One leucine stood out at this site, a greasy side chain flanked along its helix by glutamates. It belonged to our target, a hemerythrin domain-containing protein from a Myxococcales bacterium.

The target's sequence: MLLTLSTHRRREPPGLVELLEACHQRIRHFIGLCREVARRGDVPGAEVARACADAARYFREALPLHVADEDESIFPRLFGSSAAVDNALATLRVEHAQQEEQVALLLRALEHVRRQPLDERARSQLSAIAVPLEAELEEHLLLEESTIFPVIRDFLSKEAQRSIVDELRARRSSSALAIVNTEAKP

The starting minibinder, 69 residues long: MTFEEFKRYLEDAVRDGSLTAAEFFKAVKKYYLQVFENVLENDSEADRRELEELKELASEFYRRHVLNQ

The predicted pose of the binder on its target:
Amino acid sequence: MLLTLSTHRRREPPGLVELLEACHQRIRHFIGLCREVARRGDVPGAEVARACADAARYFREALPLHVADEDESIFPRLFGSSAAVDNALATLRVEHAQQEEQVALLLRALEHVRRQPLDERARSQLSAIAVPLEAELEEHLLLEESTIFPVIRDFLSKEAQRSIVDELRARRSSSALAIVNTEAKP
Amino acid sequence: MTFEEFKRYLEDAVRDGSLTAAEFFKAVKKYYLQVFENVLENDSEADRRELEELKELASEFYRRHVLNQ
Repeated sequence: MLLTLSTHRRREPPGLVELLEACHQRIRHFIGLCREVARRGDVPGAEVARACADAARYFREALPLHVADEDESIFPRLFGSSAAVDNALATLRVEHAQQEEQVALLLRALEHVRRQPLDERARSQLSAIAVPLEAELEEHLLLEESTIFPVIRDFLSKEAQRSIVDELRARRSSSALAIVNTEAKP
Repeated sequence: MTFEEFKRYLEDAVRDGSLTAAEFFKAVKKYYLQVFENVLENDSEADRRELEELKELASEFYRRHVLNQ
């Protein structure tokens, strides 16, 4: 018992589902931030601009990696396991494509508010995109968390889950190198 | 309808076979989104807990009645 309590240094690496849950929490955080900066008129303009830049960076750079994690690494390994899973996968892939279009609109609205953070028209346009997108993302995440995560936990071997984690890490390493090579847009 | 009444409704419907999997998830999603809107409006810890419990209930149903069929 005492050795077990002292083993915080022997941390097990996060598993696949834990990594996906962390990604989902960041999605919820940043879309909620978009809603809040659009709604609140009591925040200093510099702080609003910074929040918009942070959210825009997340949706431009990080969200596509998470979508690729699912579309390219996870879903292909689950396809064919049952008709119910295949139907859920098909729905989720359609939703990913729809999200790409809505995120493009969100990014333009975020840039407008970042440049003119006190402009009420820009904030209203951001709200008109962010509010319905937040609800759509919440539905999407509920479906993944209640259907796909149980499949990962119960039916993918630990070896398959580790292989997926390796792919996720490789994707981020390649993305980080590409970002460095293209000159930052700050 | 209270959260406990909704849970009982779902449990009874599963036991009685009166809901398909699709109908089960449609009902959960509808109730979940109502609670989610309340969280956005009032940021209640009780409502946040209900969201997590609904997700766990949906996940357990999927495991027992969809994946283990």

Both the structures and the changes in binding you will hear about were computed, and none was measured.

That leucine was L142. The binder's second helix lay along the acidic stretch around it, from E134 to E139, while its third helix ran past the target's E145 toward P150, V151, D154 and F155. Each trial was compared with the baseline, the best design up to then.

The first trial made the swaps S59A and N68H. The binder's S59 only grazed the target's E145, S146 and P150, and N68, in the tail, had no lasting partner. With these swaps, the complex was predicted to form more readily. A59 settled against S146, while H68 hydrogen-bonded to D154 and leaned on F155. Alanine's liking for helices or histidine's longer reach could have helped. Both swaps entered the baseline.

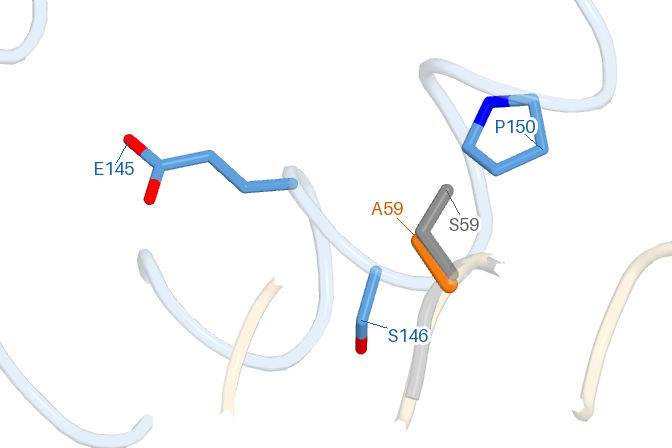
S59A beside the target's E145, S146 and P150, with the old side chain gray, the new one orange and target residues blue. These views use one predicted model apiece and draw its polar contacts as dashes; the discussion ignores those that don't recur across predictions.

The second trial paired Y32A with V66L. Y32 hydrogen-bonded to the target's E138 and rested against L142; V66 brushed A84. It seemed that predicted affinity ended up far lower. No reliable bound arrangement emerged. Alanine has neither tyrosine's ring nor its hydroxyl, a plausible cause, though V66L may have contributed.

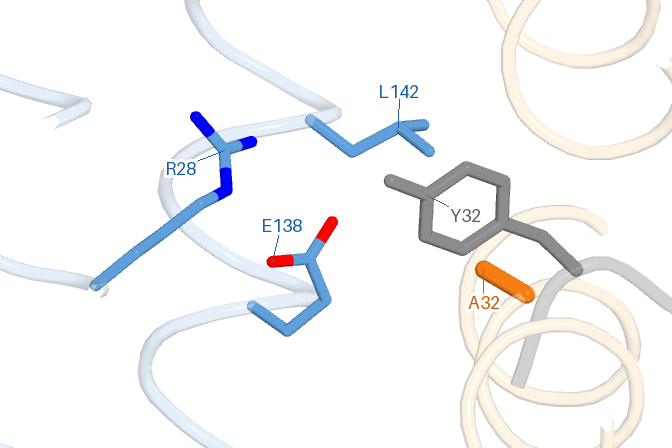
Y32A near the target's R28, E138 and L142.

Next came F36M and K55R. F36 lay against the target's E134 and E138. K55 lay along L142 and formed a salt bridge with E145, close to the like charge of R28. The computed effect on engagement was a large reduction, and the binder could not be placed with confidence. Arginine kept the charge, so perhaps its broader head fitted poorly near R28, or flexible methionine was no substitute for a ring.

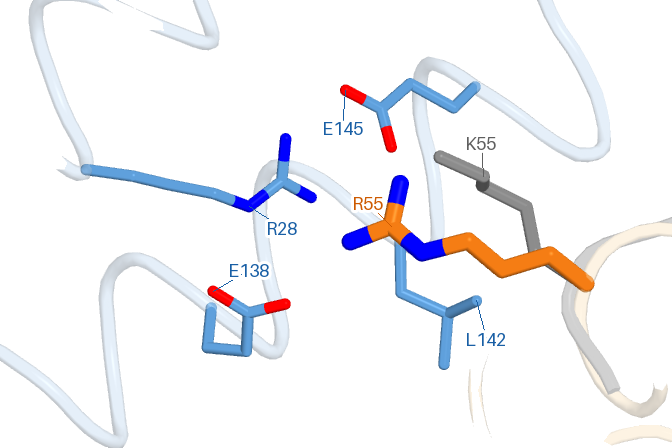
K55R laid onto the earlier design's pose, with the target's R28, E138, L142 and E145.

The fourth trial combined K55N and R63S. K55 paired with the target's E145, and R63 with D154 while also touching P150. Predicted binding afterward was, tentatively, much reduced, with no dependable pose. Two short, neutral side chains presumably could not replace those salt bridges.

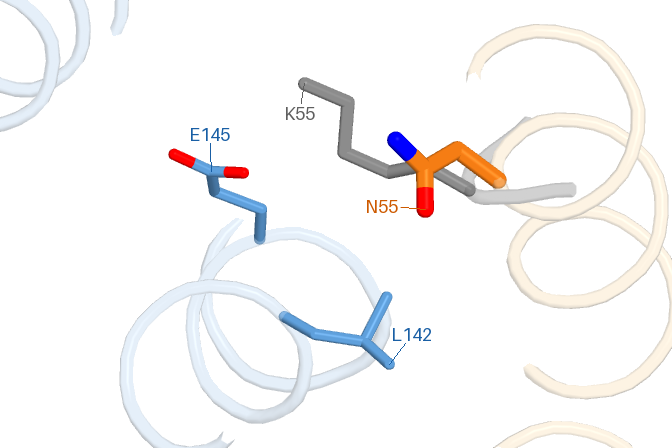
K55N laid onto the earlier design's pose, with the target's L142 and E145.

K55G and A59Q followed, at the lysine spanning the target's L142 and E145 and the alanine against S146. The complex was expected to form far less readily, and its geometry was left uncertain. Glycine removes the side chain and tends to loosen a helix, while glutamine may have crowded a snug spot.

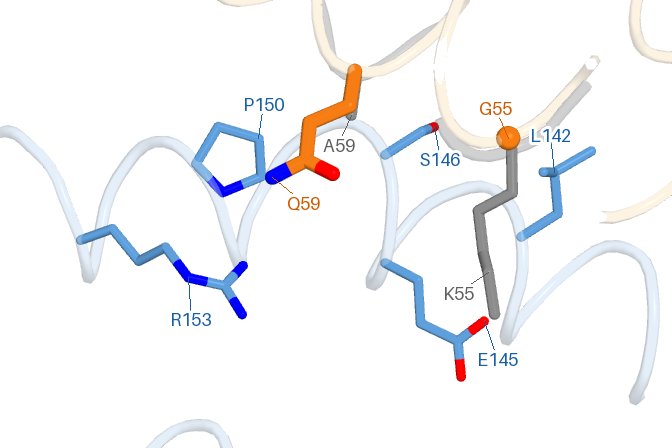
K55G and A59Q laid onto the earlier design's pose, with the target's L142, E145, S146, P150 and R153.

The sixth trial made F36W and N38K. F36 covered the target's E134 and E138, whereas N38 had no regular contact. Predicted affinity appeared to come out higher. W36 kept both glutamates and reached A135 too, and K38 stayed off the target. The wider ring was the likelier contributor, although the swaps were never separated. Both were carried into the baseline.

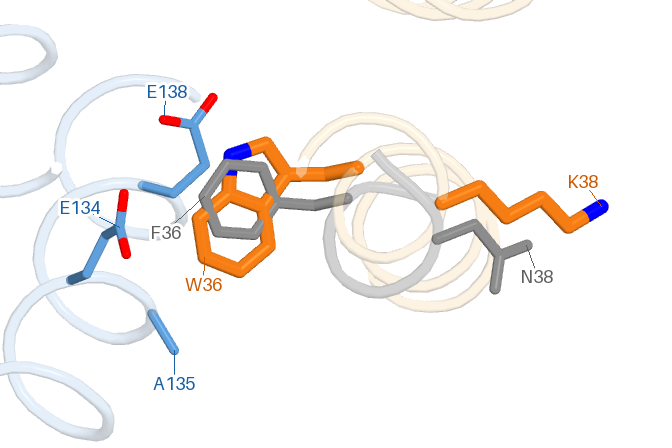
F36W and N38K, with the target's E134, A135 and E138.

Then came L51Y and L67M. L51 had no steady partner, and L67 nestled against the target's P150, V151 and F155. The modelled effect on engagement was a steep drop. Y51 hydrogen-bonded to E138, and M67 traded F155 for D154 and a backbone hydrogen bond to S82. The binder's V28 reached L142, but its L40 left R35 and its K55 no longer lay against E145. The new contacts apparently did not repay the disturbance.

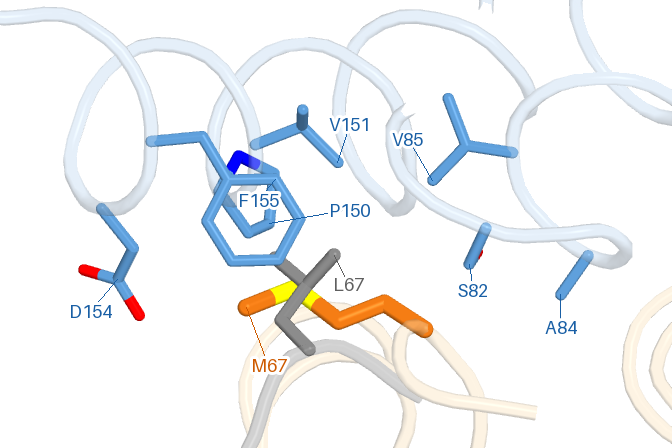
L67M among the target's S82, V85, P150, V151, D154 and F155.

The eighth trial tried V28I and V66L. The binder's V28 made no consistent contact, and V66 skimmed the target's A84. Computed binding was, provisionally, reduced. I28 found no partner, and L66 only brushed S81, S82, V85 and V151. The binder's Y62 gained A84, but R63 stopped resting against D154, so the added bulk may have nudged the third helix.

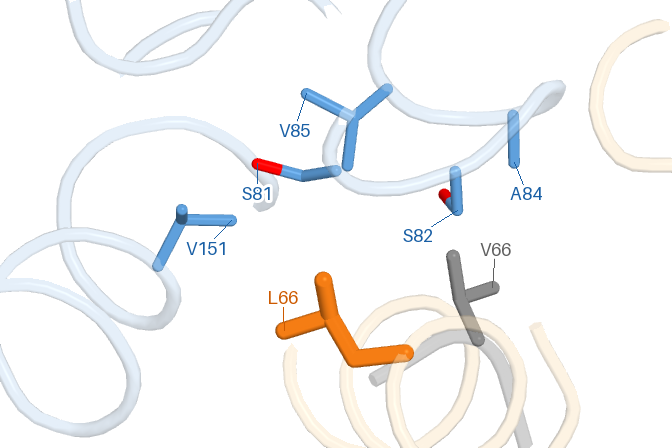
V66L near the target's S81, S82, A84, V85 and V151.

The ninth trial joined L51Y to Y62F. L51 stood clear of the target, and Y62 sat against its T147. The complex was predicted to form much less readily. Y51 hydrogen-bonded to the target's R28 and E138, F62 spread over S146, T147 and P150, and the binder's F25 reached S146. But K55 lost its salt bridge to E145. Both trials with Y51 had disturbed that lysine, which suggested the tyrosine was intruding.

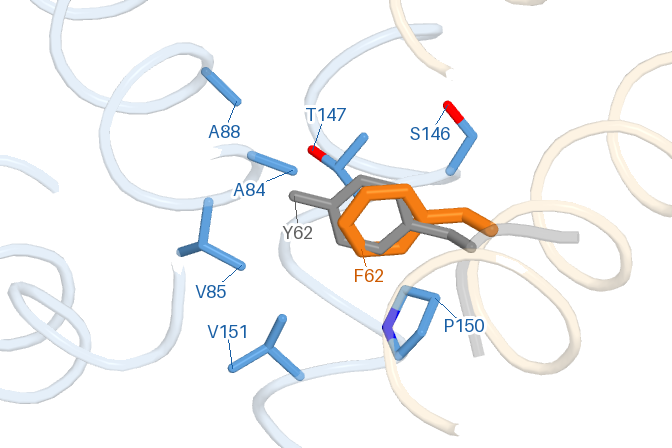
Y62F with nearby target residues, including S146, T147 and P150.

A58I and L67F came next. A58 just reached the target's S146, and L67 occupied the P150, V151 and F155 patch. Modelled affinity, it seemed, was left far lower. I58 pressed against L142 and S146, while F67 touched V85 and V151 but neither P150 nor F155. A rigid ring may have suited that patch poorly, or isoleucine may have wedged the helices apart.

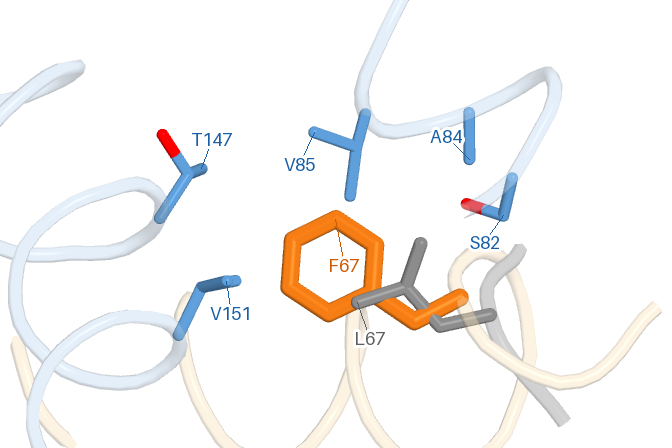
L67F, with the old binder laid onto the new pose, near the target's V85, T147 and V151.

The eleventh trial made A27I and Y31F, at binder positions with no sustained target contact. Predicted engagement was comparable to the baseline. Neither new side chain reached the target either, which probably explained the indifference. The baseline stayed.

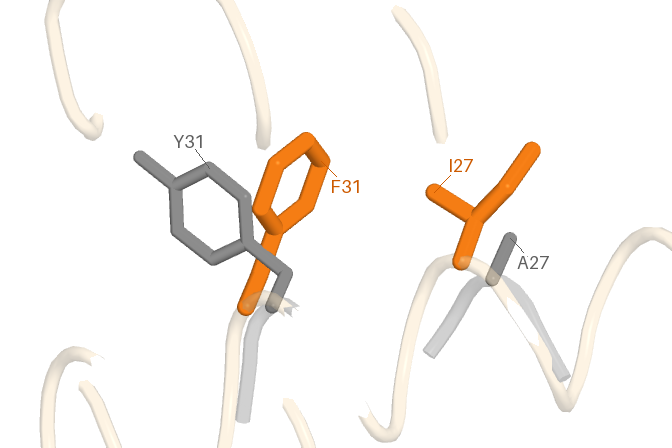
A27I and Y31F, with no target residue close enough to draw.

The twelfth trial brought together Y62F and L67M, where tyrosine met the target's T147 and leucine met P150, V151 and F155. Predicted binding was, tentatively, about unchanged. F62 kept T147 and added A84 and V85; M67 touched V151 and D154 and made a backbone hydrogen bond to S82. Neither swap was kept, but their being tolerated together pointed to L51Y as the likely trouble in the seventh and ninth trials.

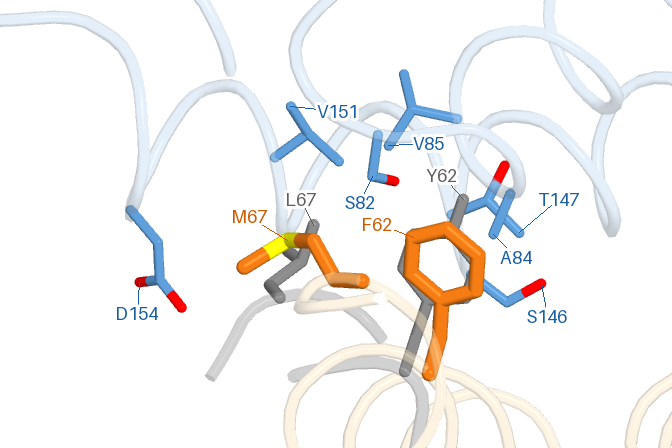
Y62F and L67M, with the target's S82, A84, V85, T147, V151 and D154.

K55L and R63Y then replaced the partners of the target's E145 and D154. The complex was expected to form far less readily, and no trustworthy pose was found. These side chains were sizeable but uncharged, so bulk alone apparently could not stand in for the salt bridges.

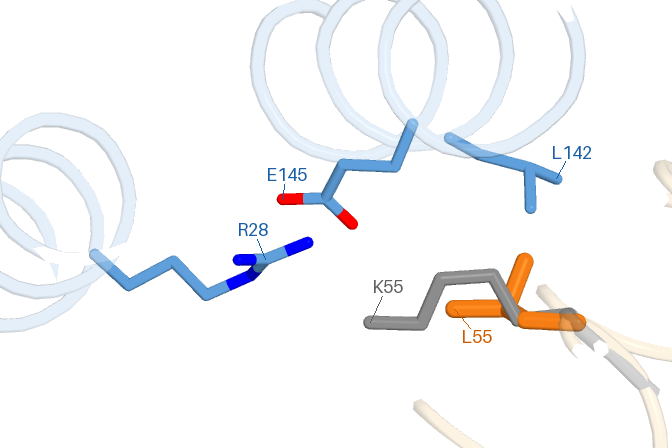
K55L laid onto the earlier design's pose, with the target's R28, L142 and E145.

The fourteenth trial paired W36K with L67M. W36 covered the target's E134, A135 and E138, and L67 held its hydrophobic patch. Predicted affinity looked far lower. The binder shifted, neither new residue kept a steady contact, K29 lost its salt bridge to the target's E139, and K55 slipped off E145. Since M67 had been tolerated once, suspicion fell on K36: even among glutamates, a broad ring seemed to matter more than a positive charge.

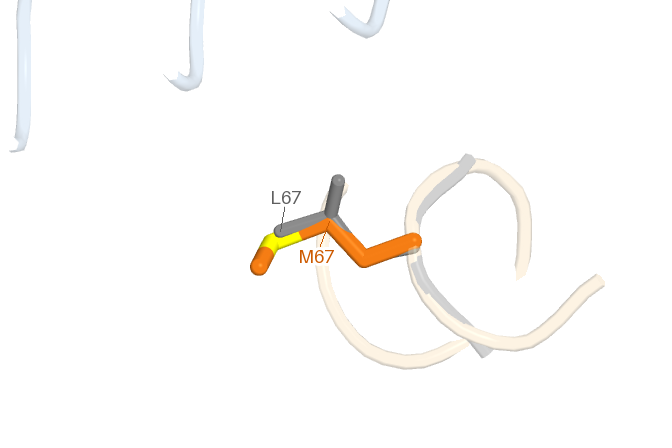
L67M, with the old binder laid onto the new pose and no target residue close enough to draw.

F25S and Y32E followed. F25 leaned on the target's T147, and Y32 on E138 and L142. Computed engagement fell sharply, leaving no credible placement. Two rings were gone, and the new glutamate would probably have been repelled by E138.

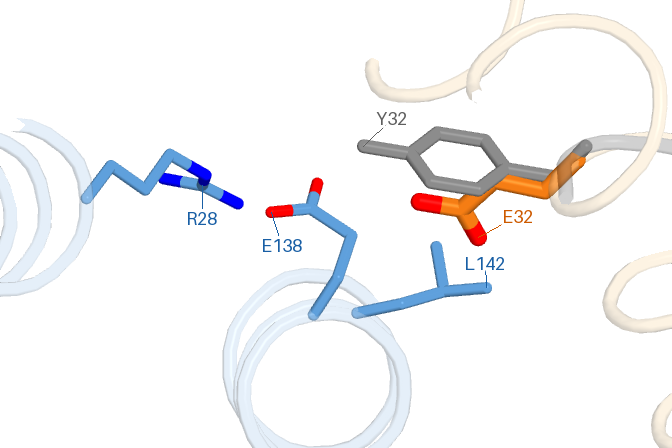
Y32E laid onto the earlier design's pose, with the target's R28, E138 and L142.

The sixteenth trial made K29M and L67W. K29 formed a salt bridge with the target's E139, and L67 touched P150, V151 and F155. Predicted binding was, provisionally, much reduced. M29 lay against E139 and L142 with no charge to offer, and W67 kept V151 and F155 but not P150. The pose moved, drawing A59 off S146 and R63 off D154. Lost charge, excess bulk or both could have been responsible.

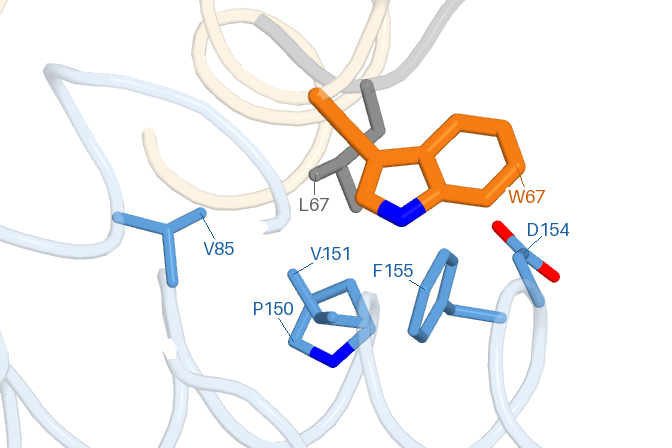
L67W with the target's V85, P150, V151, D154 and F155.

The best design was therefore the sixth trial's, carrying F36W, N38K, S59A and N68H. It was predicted to bind better than the start, with a confidently modelled interface, although H68's early contacts no longer appeared there.

Its sequence: MTFEEFKRYLEDAVRDGSLTAAEFFKAVKKYYLQVWEKVLENDSEADRRELEELKELAAEFYRRHVLHQ

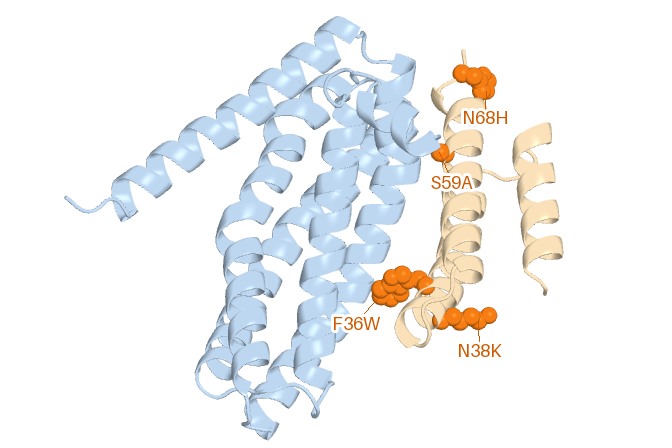
The whole final complex, with the target pale blue, the binder pale orange and the side chains changed from the start as orange spheres.

So what did this target want? With every swap made in a pair, the answer was an inference. The predictions favored aromatic rings along the acidic helix: the binder's Y32 against E138 and L142, and W36 across E134, A135 and E138. They favored long, positive side chains, with K29 facing the target's E139, K55 facing E145 and R63 facing D154. They also favored a small residue at binder position 59, rings at 25 and 62 against T147, and leucine, or possibly methionine, at 67 beside V151.

They argued against giving up those rings or salt bridges, and against tyrosine at 51. Less directly, they argued against extra bulk at 58, 66 and 67, where new contacts came together with weaker predicted binding.